Mutating a minibinder against a Mycoplasmopsis pseudouridine synthase

The target is a pseudouridine synthase family protein from Mycoplasmopsis, possibly a single domain of it.

Target sequence: MLSYLNYKHNDSFIPSHIGRLDKETSGLILYGKNYMTVSKFNNTQSLFTKRYIFKSDFNESRKIVDLYFYKDKTGKIKVSKNKTDKSKYAQTLLYTENNKKYAELKTGRKHQIRLTLKYLGKPIYGDKKYGGKIAERLMLHSYYIKLNGLDGELKYLNNLEFYSHPKW

Starting binder: MSDDDDDEDDLIPVGEKGADGKPSDIAITFDAETRRKLREMRRKGLSSDADIDKFLKAEGIEIRRSQ

Predicted complex (target, then binder):
Amino acid sequence: MLSYLNYKHNDSFIPSHIGRLDKETSGLILYGKNYMTVSKFNNTQSLFTKRYIFKSDFNESRKIVDLYFYKDKTGKIKVSKNKTDKSKYAQTLLYTENNKKYAELKTGRKHQIRLTLKYLGKPIYGDKKYGGKIAERLMLHSYYIKLNGLDGELKYLNNLEFYSHPKW
Amino acid sequence: MSDDDDDEDDLIPVGEKGADGKPSDIAITFDAETRRKLREMRRKGLSSDADIDKFLKAEGIEIRRSQ
């Protein structure tokens, strides 16, 4: 029995998803089963390689898009090429391989891929919020996660790769 | 279909190569449609390691270690 003078039970912490998929985004996500794990992954997102598959009119072999994400006065998330004190930088790598479109990210800004493609005038098919062509669903899928750079008790998770192939 | 129900039934633990049969620190979960299929499979009593492997294959999910 651990005895802590000021220790509180972890009843204020509930195991939870590490990151979230938008409600309409298909694919897999990680779930942390204890506080240390969720905290480590949430504080060190660079420990992931994350890739998505999408459908849109985007058709370049490779493009790196650097944008600043901010909330406007109405609370809506917007993007700009211009840095401000209230904006947060994100980089999105977009590429086409074997006629499939991929996005790789190091950061997870809300709607990062969706807003990046909207900015390029190539919104994701089925993205009602950002003006995509009509489709049966949002054509964005979390297809790949690789873990690397974990230390301590989590080192055993390094080099795990997770694939989820879209059904569409 | 509430996405707050039965979170443990929505999970597939990962990292069985962890030490000594201790519970994994992570699991994977999925979009709502895939979670529903997993819950249905488990409700039918199909929960063995072989059943999970068959589920992952049928859903196009692969887990591997690159080294």
């Amino acid at each position: 029995m651990l005895s802590y003078l000021n220790y509180k039970h972890n009843d204020s912490f509930i195991p939870s998803h590490i990151g979230r998929l938008d409600k309409e985004t298909s694919g897999l996500i990680l779930y942390g089963k204890n506080y240390m794990t969720v905290s480590k992954f949430n504080n060190t997102q660079s420990l992931f390689t994350k890739r998505y598959i999408f459908k849109s009119d985007f058709n370049e072999s490779r493009k790196i898009v650097d944008l600043y994400f901010y909330k406007d006065k109405t609370g809506k998330i917007k993007v700009s090429k211009n840095k401000t004190d209230k904006s947060k930088y994100a980089q999105t790598l977009l590429y086409t391989e074997n006629n499939k479109k991929y996005a790789e990210l190091k950061t997870g800004r809300k709607h990062q891929i969706r807003l990046t493609l909207k900015y390029l005038g190539k919104p994701i098919y089925g993205d009602k919020k950002y003006g995509g062509k009509i489709a049966e669903r949002l054509m964005l899928h979390s297809y790949y996660i690789k873990l690397n750079g974990l230390d301590g008790e989590l080192k055993y998770l390094n080099n795990l790769e997770f694939y989820s192939h879209p059904k569409w | 279909m509430s996405d707050d129900d039965d979170d443990e039934d929505d999970l597939i633990p990962v990292g069985e190569k962890g030490a000594d049969g201790k519970p994994s620190d992570i699991a994977i979960t999925f979009d709502a449609e895939t979670r529903r299929k997993l819950r249905e499979m488990r409700r039918k009593g199909l929960s063995s390691d072989a059943d999970i492997d068959k589920f992952l294959k049928a859903e196009g999910i692969e887990i591997r270690r690159s080294q």

Every structure and outcome here was computed, and none was measured in a laboratory.

The starting binder was the first template, the best design so far against which a mutant was compared. The first mutant changed Thr29 to Ser, Phe30 to Glu, Gly60 to Gln and Arg65 to Gln. Strand residues Thr29 and Phe30 had rested on target Ile29 and Leu28, Gly60 had paired backbones with target His165, and Arg65 had hydrogen-bonded to the backbone of target Tyr156 and Asn158. The mutant was predicted to bind far worse, with no reliable placement on the target. Putting a charge on a hydrophobic contact and shortening the arginine were both plausible causes.

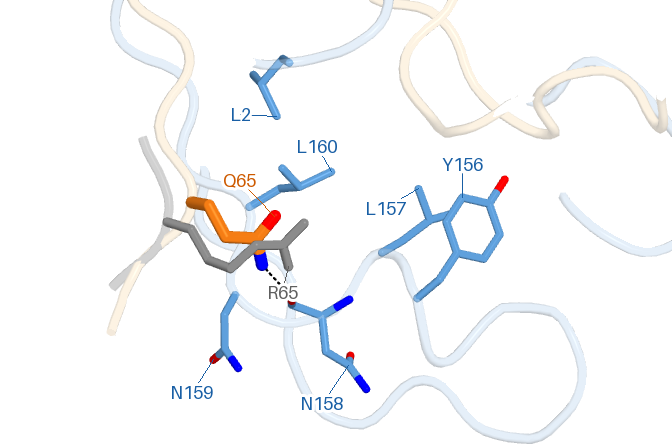
Arg65 to Gln near target Tyr156, Asn158, Asn159 and Leu160, with the old side chain gray, the new one orange and target residues blue. Throughout, dashed lines are the polar contacts of just the one model drawn; the text goes by what most predictions agree on, which may be fewer bonds.

The next mutant combined Lys17 to Arg, Gly18 to Asp, Ile28 to Leu and Ser66 to Arg. Loop positions 17 and 18 had made no lasting contact, Ile28 had packed against target Phe162, and Ser66 had hydrogen-bonded to target Lys146. The result was a poorer predicted binder. Leu28 kept the packing, and Arg66 formed a salt bridge with target Glu161, but binder Arg64 lost its own bridge to that glutamate. The Lys146 bond also vanished, so the exchange may have been a net loss.

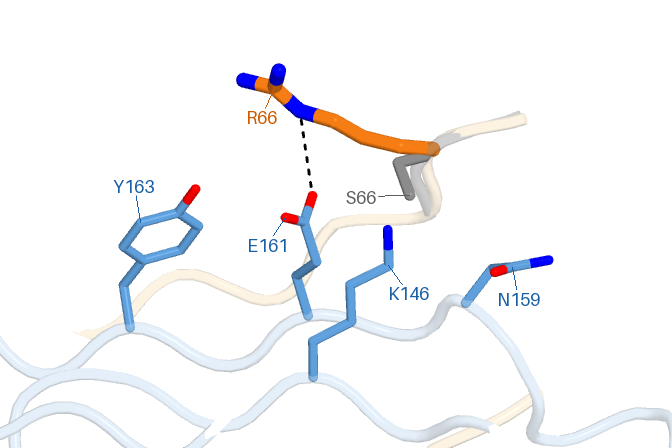
Ser66 to Arg beside target Lys146, Asn159 and Glu161.

Ile63, on target Phe162 in the binder's second strand, was changed to Leu, along with Ser66 to Leu next to target Lys146. The pair was predicted to be deleterious. Leu63 still met Phe162, but Leu66 had no hydroxyl to offer the lysine, a likely cost, and binder Arg65 stopped packing against target Asn159.

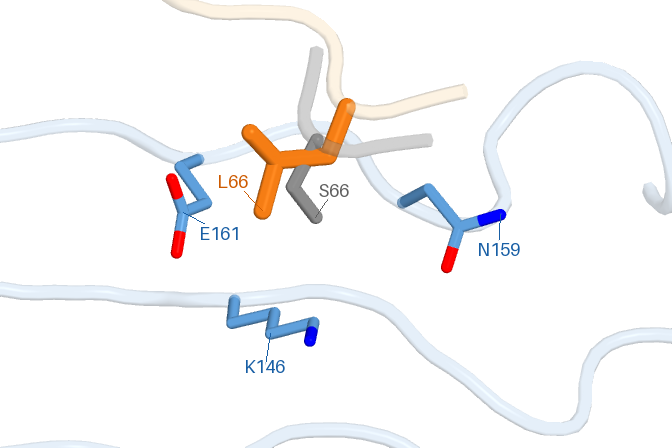
Ser66 to Leu with target Lys146, Asn159 and Glu161.

Ala27 to Val and Phe30 to Glu both fell in the first strand, where the alanine had paired backbones with target Tyr31 and the phenylalanine had covered target Leu28. Predicted binding was much worse, and the complex could not be modelled with confidence. Glutamate is a poor partner for leucine, though the branched valine may also have crowded the interface.

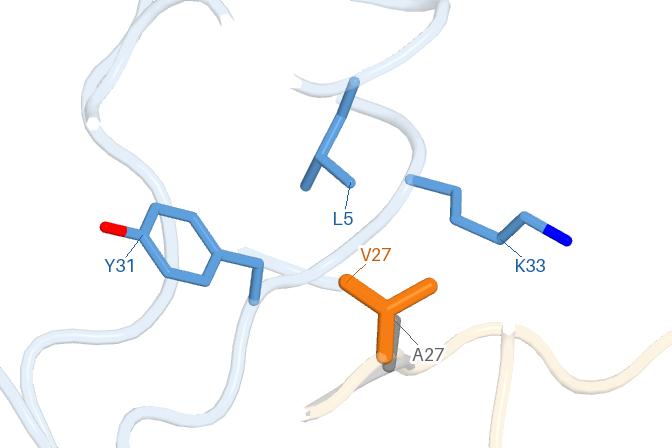
Ala27 to Val near target Leu5, Tyr31 and Lys33.

Another mutant carried Glu8 to Pro, Glu16 to Arg, Ile28 to Leu and Gly60 to Arg. Neither loop glutamate had held a steady contact, Ile28 had touched target Phe162, and Gly60 had offered only its backbone to target His165. This mutant was predicted to bind better and became the template. Arg60 kept the backbone bond, lay against His165 and hydrogen-bonded to the backbone of target Pro166. Leu28 now reached target Leu28 as well as Phe162, while Arg16 grazed target Tyr156 and Pro8 stayed clear. The added contacts probably outweighed the loss of binder Arg64's salt bridge. Leu28 had also appeared in a poorer mutant, so it guaranteed nothing alone.

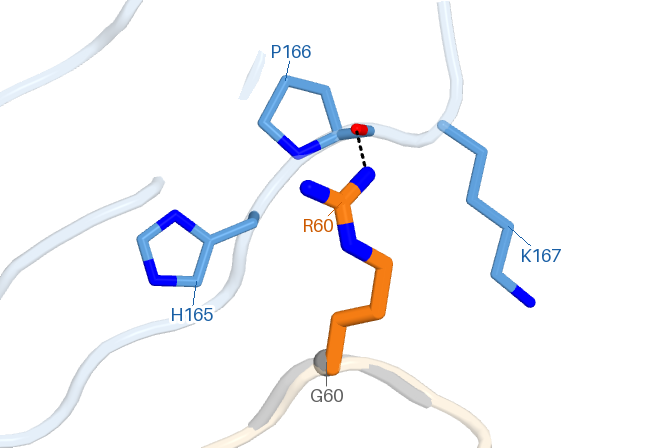
Gly60 to Arg alongside target His165, Pro166 and Lys167.

Pro13 to Val, Gly15 to Arg, Ala27 to Val and Arg64 to Asn were tried on this template. Pro13 had brushed target Lys33, and Gly15 target Tyr156 and Leu160. Ala27 had sat against target Lys33, and Arg64 against target Tyr163. The set was predicted to be very harmful, leaving no dependable binding mode. Valine at 27 again accompanied a large drop, but the other mutations could equally have been responsible.

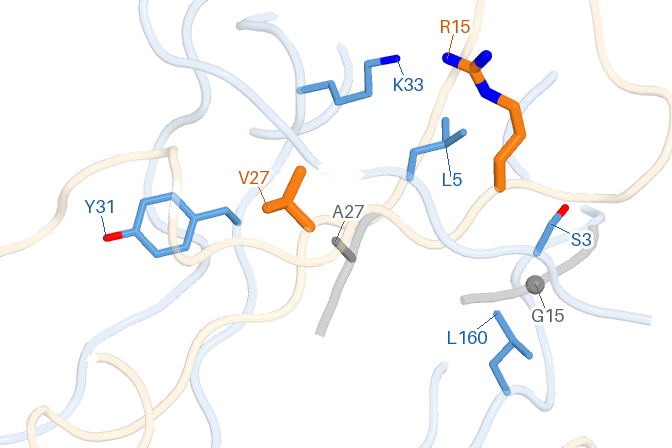
Ala27 to Val and Gly15 to Arg among target Ser3, Leu5, Tyr31, Lys33 and Leu160.

Asp25 to Thr was paired with Ala27 to Ile. Just before the first strand, Asp25 had hydrogen-bonded to target Asn34 and Tyr156 and packed against target Thr37 and Leu154, while Ala27 had adjoined target Tyr31 and Lys33. This was a far poorer predicted binder. Ile27 kept its backbone pairing and added packing on Tyr31, so a larger residue could fit. Thr25 retained only Thr37 and a backbone bond to Lys33, suggesting that the loss of the aspartate's polar network mattered more.

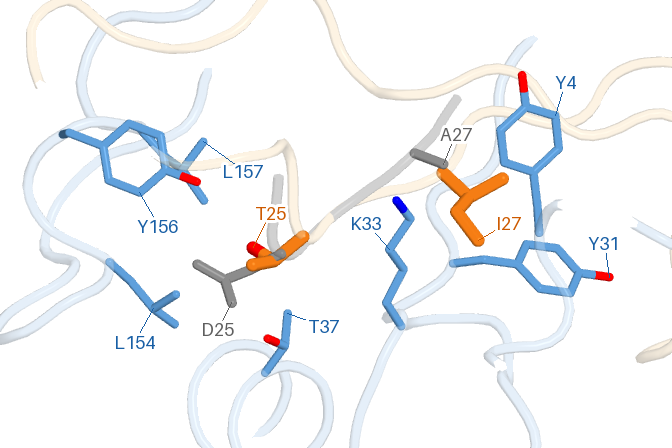
Asp25 to Thr and Ala27 to Ile with target Tyr31, Lys33, Thr37, Leu154 and Tyr156.

In the binder's long loop, Pro13 was changed to Tyr and Ser24 to Val. Both had lightly touched target Lys33, and the serine also target Tyr156 and Leu157. The mutant was predicted to bind worse. The new side chains packed against target Leu5 and Tyr7, and the loop engaged the target's N-terminal segment. Meanwhile binder Val14 left target Phe162, and Asp25 lost target Asn34 and Thr37. The new contacts apparently came at the expense of more useful ones.

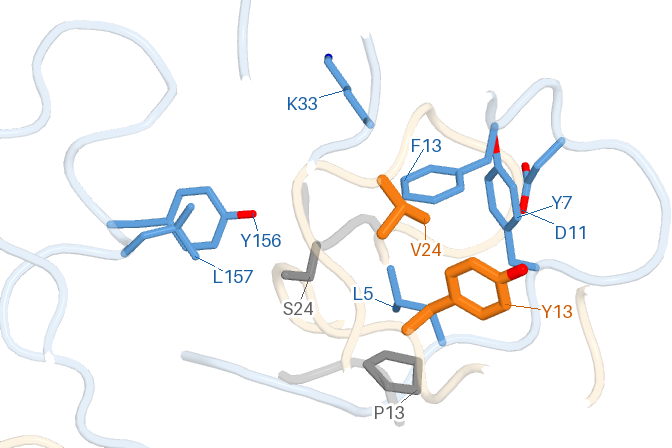
Pro13 to Tyr and Ser24 to Val near target Leu5, Tyr7, Phe13 and Lys33.

Val14 to Pro, Arg16 to Glu, Leu28 to Ala and Arg60 to Gly came next. Val14 and Leu28 had shared target Phe162, Arg16 had skimmed target Tyr156, and Arg60 had held target His165 and Pro166. Together the mutations were predicted to be strongly deleterious, and no convincing complex emerged. Thinning the cover of Phe162 while removing the arginine at 60 may have weakened separate anchors at once.

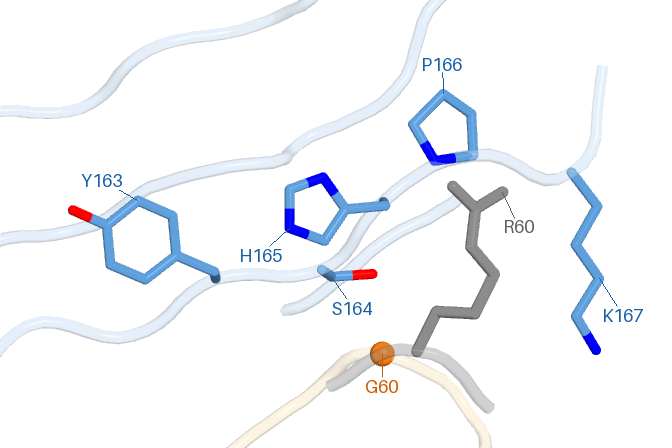
Arg60 to Gly, overlaid on the template's pose, near target His165, Pro166 and Lys167.

Asp31 to Asn and Ser66 to Gly altered residues just beyond each strand. Asp31 had hydrogen-bonded to the backbone of target Gly27 and packed against target Ser26, and Ser66 had engaged target Lys146, Asn159 and Glu161. These mutations were predicted to be harmful. Asn31 only grazed Ser26, Gly66 kept just its backbone bond to Asn159, and binder Leu28 and Phe30 both lost target Leu28. The aspartate may have pinned the strand's end in place.

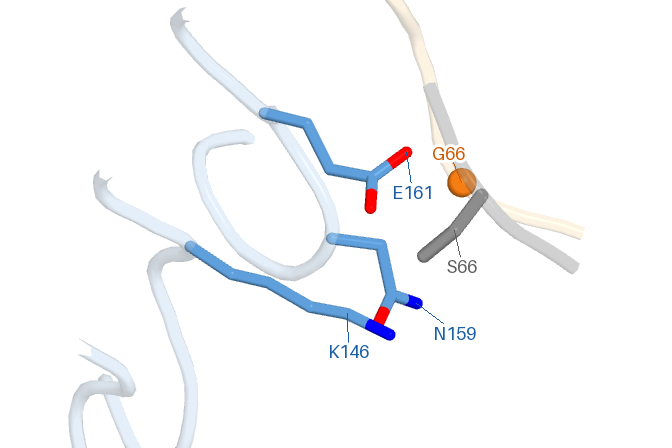
Ser66 to Gly beside target Lys146, Asn159 and Glu161.

A further mutant changed Leu11 to Ile, Asp25 to Met, Ile26 to Val and Ala58 to Ile. Leu11 had leaned on target Tyr31, Asp25 had bonded to target Asn34 and Tyr156, and Ile26 had met target Leu157. Helical Ala58 had no persistent contact. It was predicted to bind much worse, and its position on the target was uncertain. Methionine cannot reproduce the aspartate's hydrogen bonds, making it a likely but unproven cause.

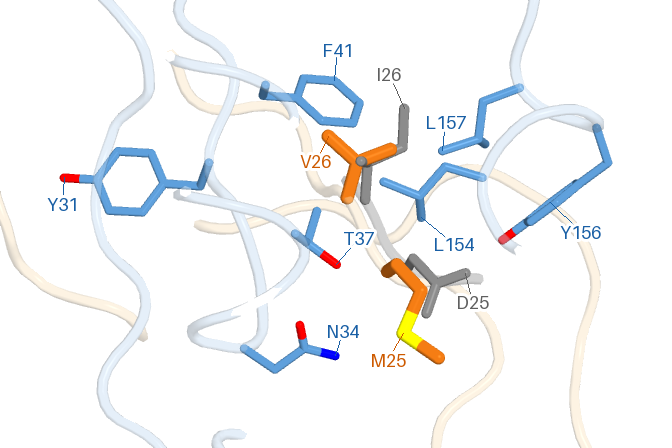
Asp25 to Met and Ile26 to Val near target Asn34, Thr37, Tyr156 and Leu157.

Pro13 to Asp and Gly15 to Pro replaced loop residues that had only skimmed the target, the former at Lys33 and the latter at Tyr156 and Leu160. The combination was predicted to be beneficial, and this mutant became the template. Asp13 packed against Lys33 and formed a salt bridge with it, while Pro15 settled against Tyr156. Complementary charge and a rigid, nonpolar ring plausibly turned glancing contacts into firm ones, though their shares could not be separated.

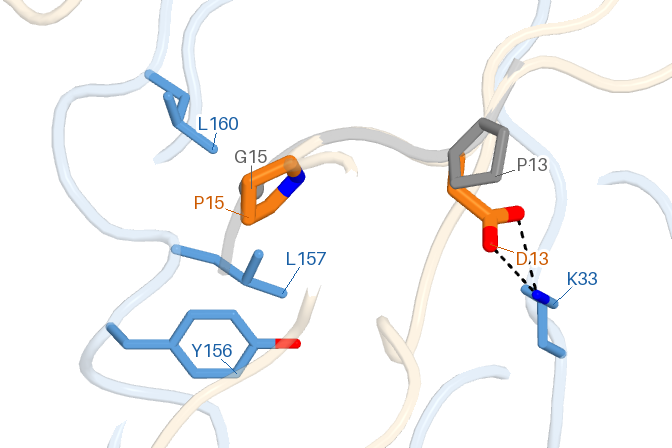
Gly15 to Pro and Pro13 to Asp with target Lys33, Tyr156 and Leu160.

Pro15, now on target Tyr156, was changed to Asp, together with Arg60 to Gly at target His165 and Pro166. Predicted binding was worse. Asp15 hardly reached the tyrosine, Gly60 kept only its backbone bond, and binder Asp13 no longer packed against target Lys33. Lost side-chain packing at either site could explain the decline.

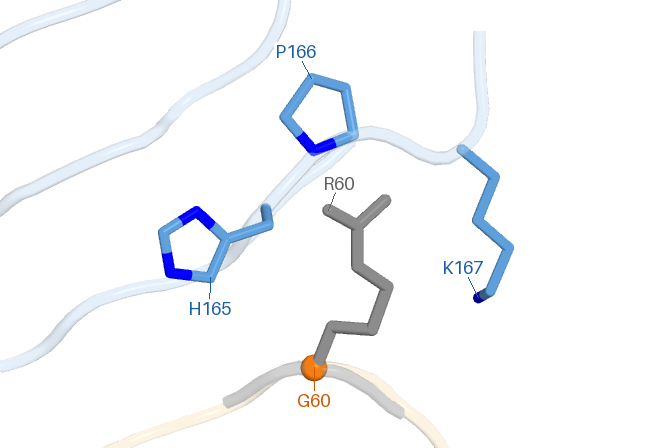
Arg60 to Gly next to target His165, Pro166 and Lys167.

Leu28 to Val was also combined with Arg60 to Gly. The leucine had spanned target Leu28 and Phe162, and the arginine had lain along target His165. This too was a poorer predicted binder. The shorter valine reached only Phe162, and glycine again gave up the arginine's side-chain contacts. Binder Arg64 regained its salt bridge to target Glu161, but that apparently did not compensate.

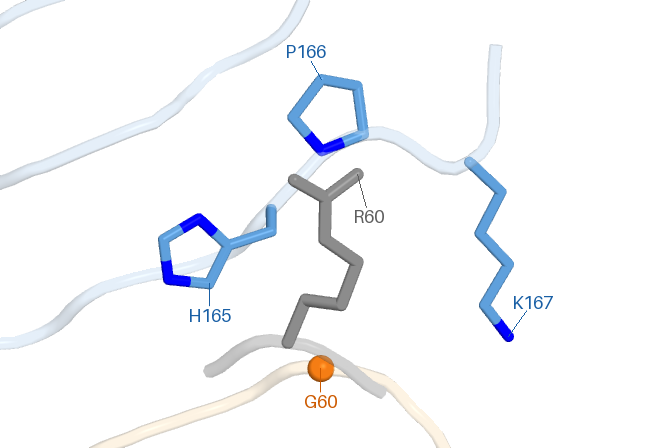
Arg60 to Gly with target His165, Pro166 and Lys167.

Leu28 to Asp and Glu62 to Tyr changed both strands, where Leu28 had contacted target Leu28 and Phe162, and Glu62 had paired with and packed against target Tyr163. The mutations were predicted to be highly deleterious, with no trustworthy docking. Burying a carboxylate against hydrophobic residues was the likelier problem, although Tyr62 was never tested separately.

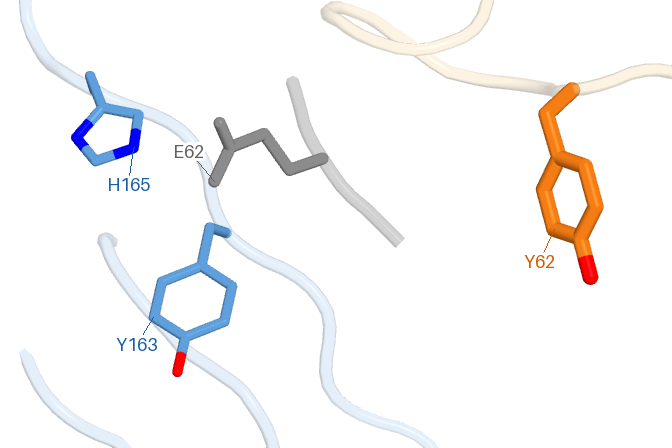
Glu62 to Tyr, overlaid on the template's pose, near target Tyr163 and His165.

Asp6 to Lys, Pro15 to Glu, Asp25 to Thr and Asp31 to Ala were made together. The aspartates had hydrogen-bonded to the target, Asp6 at Tyr31, Asp25 at Asn34 and Tyr156, and Asp31 at Gly27, while Pro15 had rested on target Tyr156. The mutant was predicted to bind far worse. Glu15 still packed against Tyr156 and Thr25 managed a hydrogen bond to it, but Asn34 was lost, and Lys6 and Ala31 made only faint contact. The missing polar anchors probably added up.

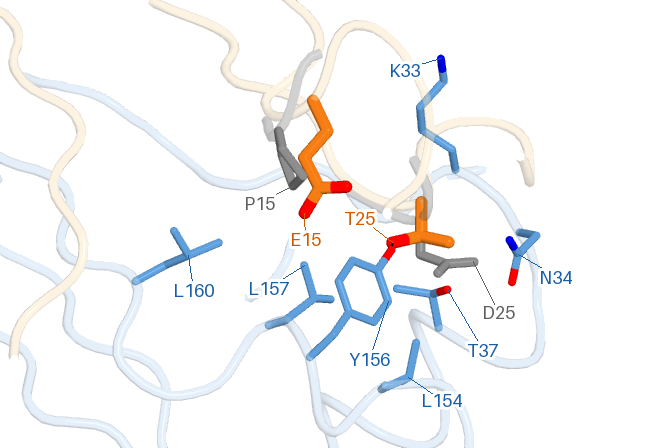
Asp25 to Thr and Pro15 to Glu among target Lys33, Asn34, Thr37, Leu154 and Tyr156.

The best design overall carried Glu8 to Pro, Pro13 to Asp, Gly15 to Pro, Glu16 to Arg, Ile28 to Leu and Gly60 to Arg. It was predicted to bind better than the start, with a confidently modelled interface.

Final binder: MSDDDDDPDDLIDVPRKGADGKPSDIALTFDAETRRKLREMRRKGLSSDADIDKFLKAERIEIRRSQ

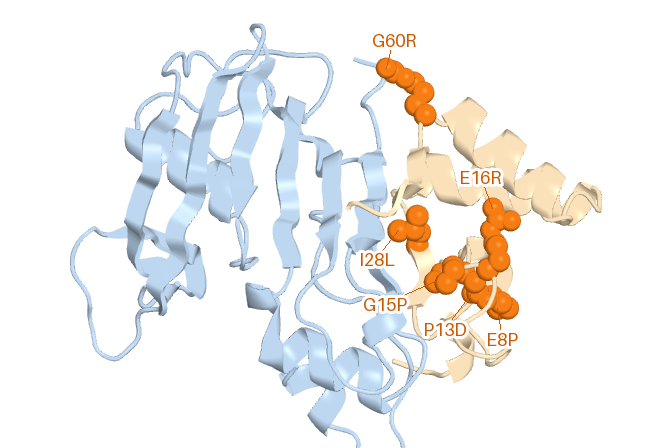
The final complex, with the target pale blue, the binder pale orange and the side chains that differ from the start as orange spheres.

For this target, the predictions favored a binder whose strands paired with target Ile29 to Tyr31 and Glu161 to Tyr163, with hydrophobic side chains at binder positions 14, 28, 30 and 63 covering target Leu28 and Phe162. Around that core, they favored Asp25 for target Asn34 and Tyr156, Asp31 for target Gly27, Ser66 for target Lys146, and a long Arg60 along target His165 and Pro166. In the loop, they favored an acid at 13 facing target Lys33 and proline at 15 against target Tyr156. Because mutations always came in groups, these preferences were inferred. The predictions argued against charges at 28 or 30, smaller residues at 28 or 60, branched residues at 27, and giving up established hydrogen bonds for new packing.